# Changing a nanobody against a Streptomyces cysteine hydrolase

The target is a cysteine hydrolase family protein from Streptomyces mirabilis, or possibly one domain of it. The binder is a nanobody (VHH).

Target sequence: MLLIDTVNDVFSEAGKAYRVYKEEFERIGILENLKTLLARAREQGCPVFHAPMSYTESDYTTWKHVSGVHHEMFDNRLFAEGSWGAHFHPDLAPADGEIVIAPHKNIDVLANTDLEVQMRQQDVEYIAVTGMVGTMCVESTARSCMEHGFHVTTSRTRQQPSADALHTTP

Starting nanobody: QVQLVESGGGLVQAGGSLRLSCAASGSISSDLPLGWYRQAPGKQRDFLAVIEANGNTYYADSVKGRFTISRDNAKNTAYLQMNSLKVEDTAVYYCAAFSLYPTIKYYWGQGTQVTVSS

Co-folded model of the target and the binder:
Amino acid sequence: MLLIDTVNDVFSEAGKAYRVYKEEFERIGILENLKTLLARAREQGCPVFHAPMSYTESDYTTWKHVSGVHHEMFDNRLFAEGSWGAHFHPDLAPADGEIVIAPHKNIDVLANTDLEVQMRQQDVEYIAVTGMVGTMCVESTARSCMEHGFHVTTSRTRQQPSADALHTTP
Amino acid sequence: QVQLVESGGGLVQAGGSLRLSCAASGSISSDLPLGWYRQAPGKQRDFLAVIEANGNTYYADSVKGRFTISRDNAKNTAYLQMNSLKVEDTAVYYCAAFSLYPTIKYYWGQGTQVTVSS
Repeated sequence: MLLIDTVNDVFSEAGKAYRVYKEEFERIGILENLKTLLARAREQGCPVFHAPMSYTESDYTTWKHVSGVHHEMFDNRLFAEGSWGAHFHPDLAPADGEIVIAPHKNIDVLANTDLEVQMRQQDVEYIAVTGMVGTMCVESTARSCMEHGFHVTTSRTRQQPSADALHTTP
Repeated sequence: QVQLVESGGGLVQAGGSLRLSCAASGSISSDLPLGWYRQAPGKQRDFLAVIEANGNTYYADSVKGRFTISRDNAKNTAYLQMNSLKVEDTAVYYCAAFSLYPTIKYYWGQGTQVTVSS
């Protein structure tokens, strides 16, 4: 099970990104659904991977090629290293033996992180890609994992028509 | 050993005020975010406020303008000033500390009861 961006900036009230996705977050009940799915994965002894987004002061100040989505995140200083916003939501925090991958800087969590190495070292063939945001980080990562030869599933907590098509493709 | 100890809870009339303290001891770094949560009977734990070592603060909408979080970094202590208390503020109040490095560990106090009477 992969949990994307289960940090306070996204998942907690007063998180800098929480209000942007509040209606979707509350309509789907994603926090409660992720808690249930995570508990089931732990009971079954499934490998759990946590994929935080985090930016350093150097990232905010030195990037010369800032995309539209990075402009918004940088202008508001989302996911600032050491801030409460960059820490995991308490109800979804990593347990002992769960894997926290290197912080992703871009939308695709597989790109430029240790995620693939960590999944391969755990003999992962099937990955449930979960977290936020479904149309961005989750979708991009799901597609990238499929292109790298994983069997990709979306959890029942994610309702994405394009992601349903990905379930049938290794 | 890491400990978070809450104090200052009790019984107060609606419209009254209380000040909660959370003393962090042991190996808790003074650069960690410190926060306050509460849990009413039969409800899930709610976020209230957090303060970072640099003084940045975050508040839940339900308490913004009534509650003020502050910290004393020299004492590694967080404070929650609660004004204009309402009956719905009745809960057990928990202090938390958030560590990401070197290991991800979240520390919780034992809680202090706050009861607001009408």

The site centres on the target's stretch from S83 to D91, which offers the rings of W84, H87, F88 and P90 as well as backbone groups for hydrogen bonding. The starting nanobody meets it with both CDR loops and framework.

All structures and effects on binding here are computed, not measured. Each mutant is made from and compared with the parent, the best design so far. Numbering runs sequentially along each chain and follows no antibody scheme.

## E52->Q

Problem: The binder's E52, in CDR2, lies against target S83 and hydrogen bonds to the backbone of target W84. What happens when its acid becomes an amide?

Solution: Predicted affinity is far lower. The mutant cannot be placed reliably on the target. Since glutamine is almost the same size, the charged carboxylate, a strong hydrogen bond acceptor, probably matters.

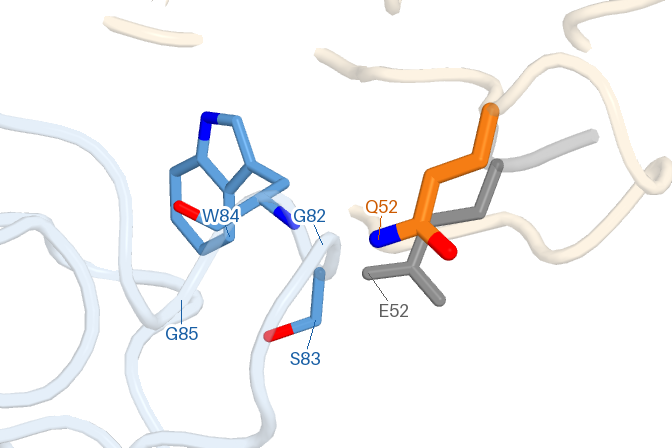
E52->Q is shown with the old side chain gray, the new one orange, and target G82, S83, W84 and G85 blue. Here and below, any dashes link polar atoms that lie close in one sampled model; some don't hold up in repeat predictions, and the text doesn't count them.

## V50->I + E52->T

Problem: The binder's V50, also in CDR2, touches target W84, while E52 meets target S83 and W84. How does a longer residue at 50 fare alongside a shorter, neutral one at 52?

Solution: The pair has much lower predicted affinity. No dependable binding arrangement emerges, and this mutant cannot separate the two changes.

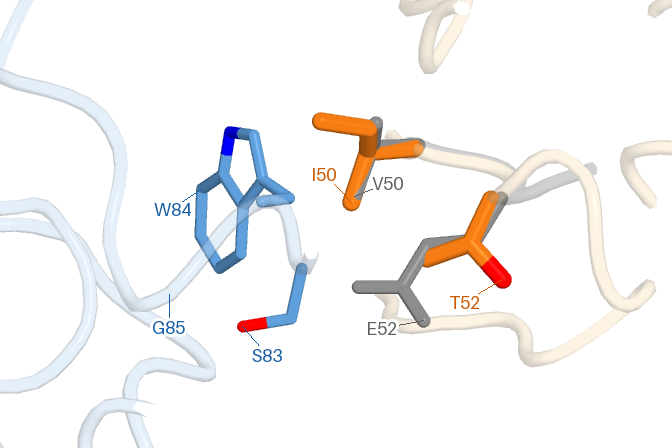
V50->I + E52->T is overlaid on the parent's pose, beside target S83, W84 and G85.

## E52->D

Problem: Aspartate keeps the charge of the binder's E52 but is one carbon shorter. How does it serve against target S83 and the W84 backbone?

Solution: Predicted affinity is lower, though the loss is smaller than with glutamine. The binder's placement is uncertain. A plausible reading is that this position needs reach as well as charge.

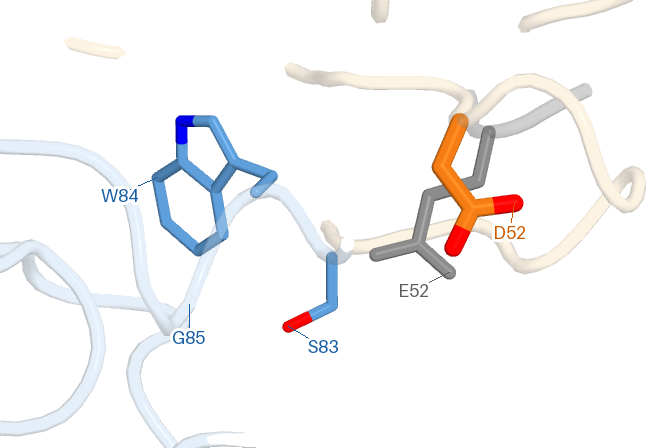
E52->D appears beside target S83, W84 and G85.

## V50->P

Problem: The binder's V50 rests on target W84. What does proline, another compact nonpolar residue, do here?

Solution: It lowers predicted affinity sharply, leaving no trustworthy picture of the contacts. Proline lacks a backbone NH and may distort the strand that presents positions 50 and 52.

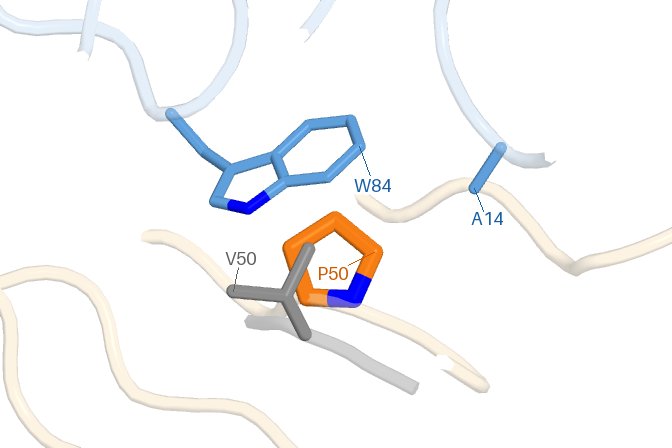
V50->P is shown with target A14 and W84.

## E52->L

Problem: The binder's E52 both touches target S83 and bonds to the W84 backbone. What if hydrophobic leucine takes its place?

Solution: Predicted affinity is much lower, and the complex is poorly defined. Leucine's side chain cannot hydrogen bond, which fits a need for the carboxylate.

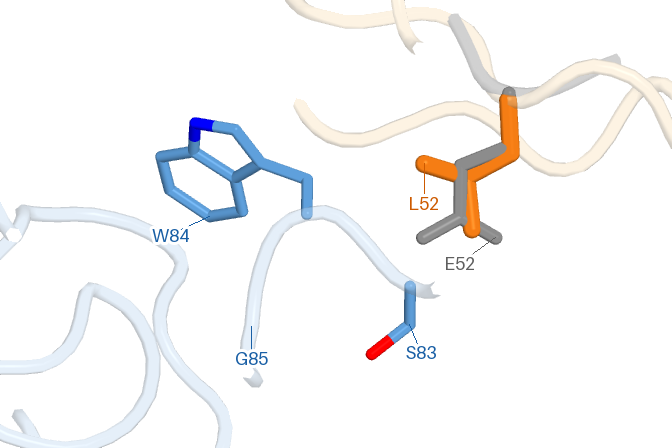
E52->L is overlaid on the parent's pose, near target S83, W84 and G85.

## Y106->E

Problem: In CDR3, the binder's Y106 spreads over target H87, F88, P90 and A93 and hydrogen bonds to the F88 backbone. What follows from trading its ring for an acid?

Solution: Predicted affinity is about the same, and the parent stays. E106 touches only target P90. Elsewhere, binder S99 gains a backbone hydrogen bond to target H87, while binder P33 leaves that residue. The new bond may offset some lost packing.

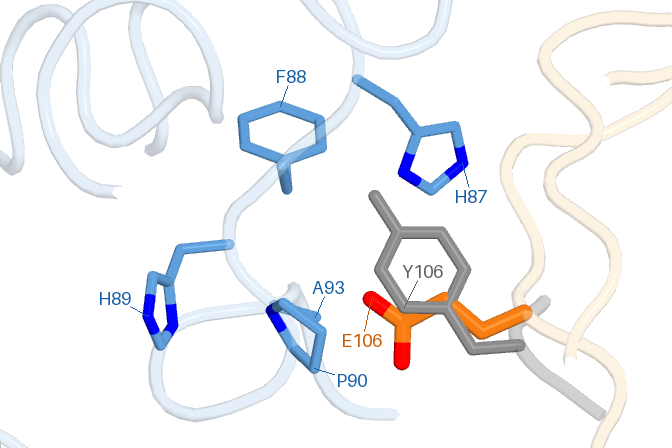
Y106->E is shown among target H87, F88, H89, P90 and A93.

## E52->H

Problem: Histidine can donate or accept hydrogen bonds. How does it compare with the binder's E52 against target S83 and the W84 backbone?

Solution: This mutant has far lower predicted affinity and no clear docking position. A bulky, mostly neutral ring probably reproduces neither glutamate's charge nor its geometry.

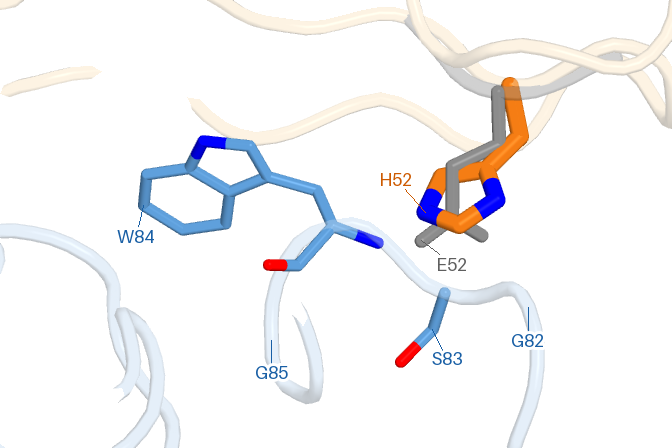
E52->H is overlaid on the parent's pose, with target G82, S83, W84 and G85.

## Y58->W + S99->H

Problem: The binder's Y58, in CDR2, contacts target A14 and W84, and its S99, in CDR3, only grazes target H87. What comes of enlarging both?

Solution: Predicted affinity hardly moves, so neither change is kept. W58 adds target K16 and G85 to the old contacts, while H99 has no lasting partner. Binder P33 and F98 lose packing against target H87, as does binder F47 against target E13. Gains and losses may cancel.

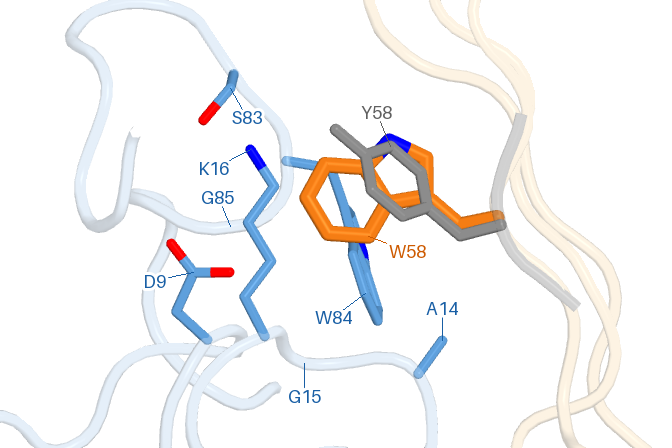
Y58->W is shown with target residues including A14, K16, W84 and G85.

## V50->L

Problem: Leucine is one carbon larger than the binder's V50 and branches farther out. How does that suit the contact with target W84?

Solution: Predicted affinity falls far below the parent's, and the binding mode is unresolved. Together with the proline result, this suggests that valine's shape matters beyond its hydrophobicity.

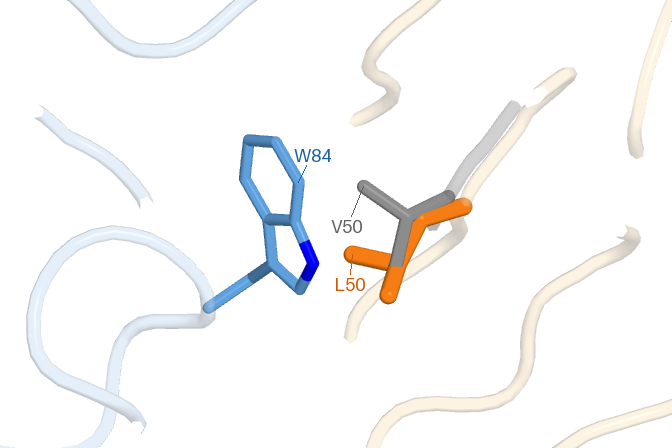
V50->L appears next to target W84.

## S99->N

Problem: The binder's S99 makes only glancing contact with target H87. What does the larger, still polar asparagine do?

Solution: It leaves predicted affinity essentially unchanged and is not kept. N99 finds no consistent partner, suggesting that this side chain contributes little directly.

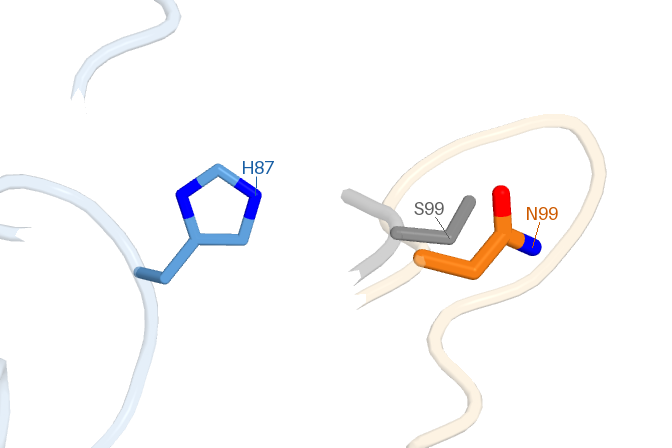
S99->N is shown with target H87.

## I104->F

Problem: In CDR3, the binder's I104 sits on a nonpolar patch of target F88, P94 and V100. What is the effect of an aromatic ring here?

Solution: Predicted affinity is higher, and this mutant becomes the parent. F104 keeps target F88 and V100 and exchanges P94 for H87. Binder S99 gains a backbone hydrogen bond to target H87, binder L100 reaches target G82, and binder Y101 reaches target P103, although binder P33 loses H87. The benefit may come from the loop settling differently as much as from the ring itself.

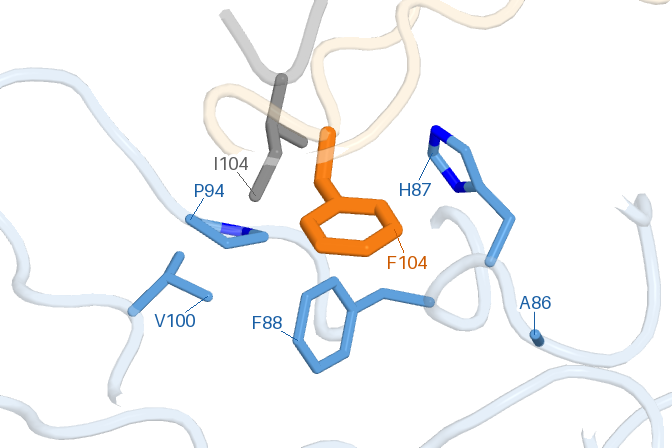
I104->F is shown among target H87, F88, P94 and V100.

## Y58->I

Problem: In the new parent, the binder's Y58 touches only target W84. How does the smaller, branched isoleucine compare?

Solution: The change raises predicted affinity and joins F104 in the parent. I58 still touches target W84, while binder D61 loses its backbone hydrogen bond to target E13. These contacts do not explain the gain.

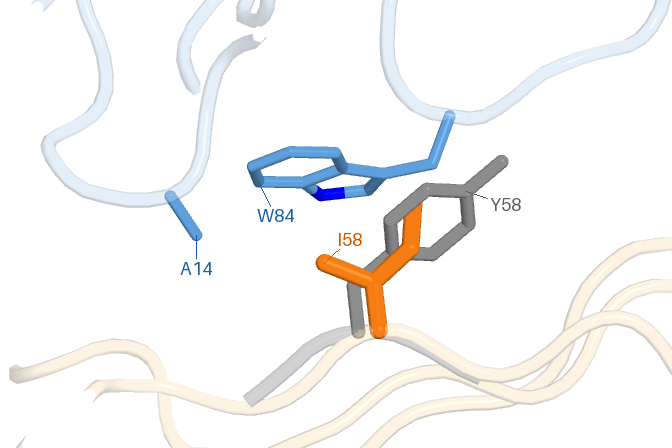
Y58->I appears beside target A14 and W84.

## I58->T + K105->P

Problem: The binder's I58 leans on target W84, and its K105, in CDR3, forms a salt bridge with target D96. What happens with threonine and proline in their places?

Solution: Predicted affinity is far lower. T58 still meets target W84, but P105 loses the salt bridge and merely brushes target H87. Binder K64 also comes near the similarly charged target R19. The lost charge pair, a stiffer loop or greater polarity beside W84 could each contribute, so neither change can be blamed alone.

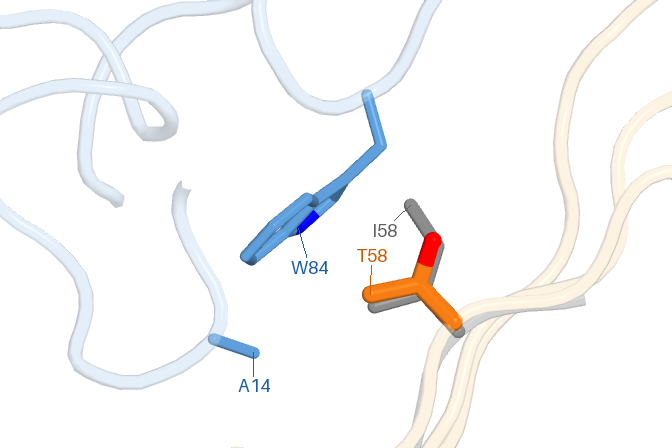
I58->T is shown with target A14 and W84.

## T103->R

Problem: The binder's T103, in CDR3, has no persistent target contact. What does a long, positive arginine do there?

Solution: Predicted affinity stays level, and the parent is retained. R103 also lacks a regular partner, which probably explains the indifference.

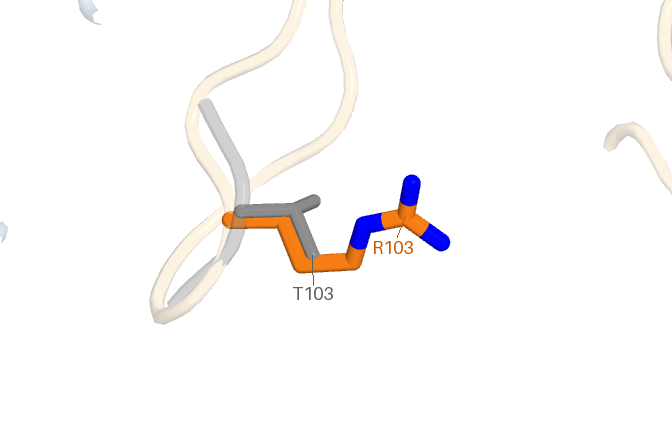
T103->R is shown with no target residue near enough to draw.

## S99->R

Problem: The binder's S99 now hydrogen bonds through its backbone to target H87. How does arginine fare at this position?

Solution: The mutant's predicted affinity is lower. The backbone bond survives, so the contacts offer no explanation. Since asparagine was tolerated in an earlier parent, arginine's length or charge may be the difficulty.

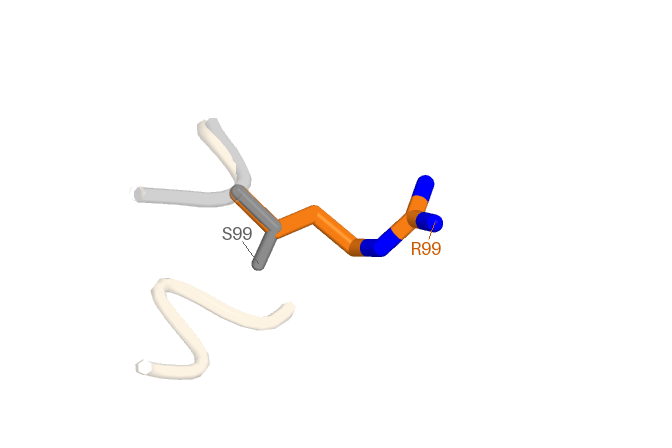
S99->R appears with no target residue within drawing range.

## F98->L + F104->S

Problem: In the binder's CDR3, F98 contacts target W84 and H87, and F104 contacts target H87, F88 and V100. What results from removing both rings?

Solution: Predicted affinity is higher, and both changes are kept. L98 retains target H87, S104 retains target F88 and V100, and binder Y101 gains target V100. Smaller side chains may let the loop lie closer, though neither change is tested alone. A ring at 104 appears dispensable, at least alongside L98.

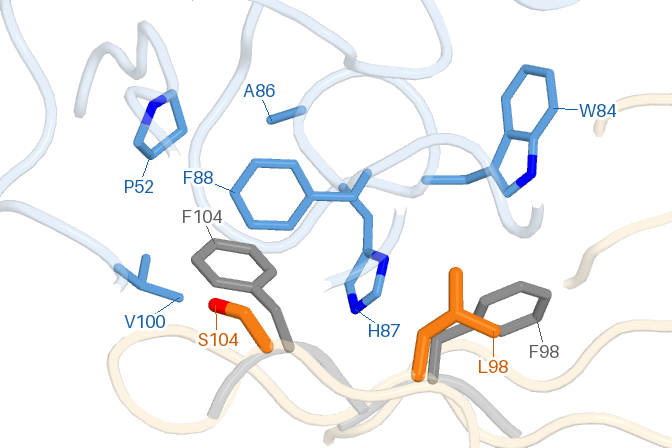
F98->L + F104->S is shown with target residues including W84, H87, F88 and V100.

## Y58->I + F98->L + I104->S

The best design carries these three changes from the start, and its predicted affinity is far higher, with a confidently modelled interface.

Final nanobody: QVQLVESGGGLVQAGGSLRLSCAASGSISSDLPLGWYRQAPGKQRDFLAVIEANGNTIYADSVKGRFTISRDNAKNTAYLQMNSLKVEDTAVYYCAALSLYPTSKYYWGQGTQVTVSS

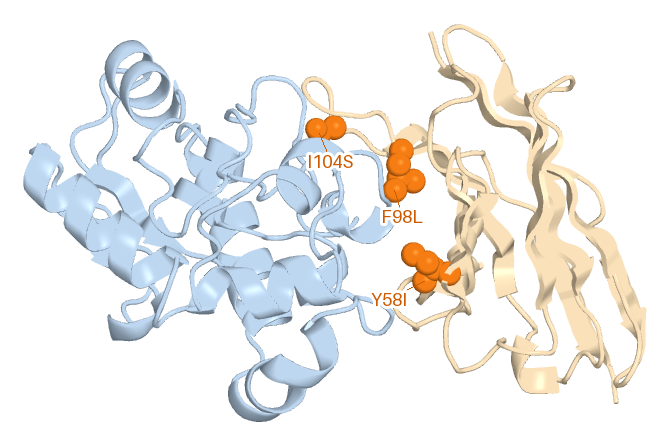
The whole complex shows the target in pale blue and the binder in pale orange, with the changed side chains I58, L98 and S104 as orange spheres.

## What this target wants from a binder

Around target W84, the predictions favor valine at binder position 50 and glutamate at 52, whose length and charge seem suited to the target's backbone. Every mutant altering either has lower predicted affinity, even with conservative changes. Isoleucine is preferred to tyrosine at 58, and binder Y37 and F47 complete the surroundings of W84.

Along target H87, F88 and V100 to P103, the predictions favor contact spread across CDR3. The smaller binder pair L98 and S104 accompanies a backbone hydrogen bond from S99 and broad packing by Y101. Binder Y106 also packs widely, yet glutamate is tolerated there in the starting design, so extensive contact need not make a residue essential.

At the edges, the modelled binder pairs R45 with target D91, D61 with target R19 and K105 with target D96. Its Q44 hydrogen bonds to target E32, and its W108 covers target P90.

The predictions argue against replacing binder V50 or E52, placing arginine at 99, or combining threonine at 58 with proline at 105. They show no benefit from arginine at 103.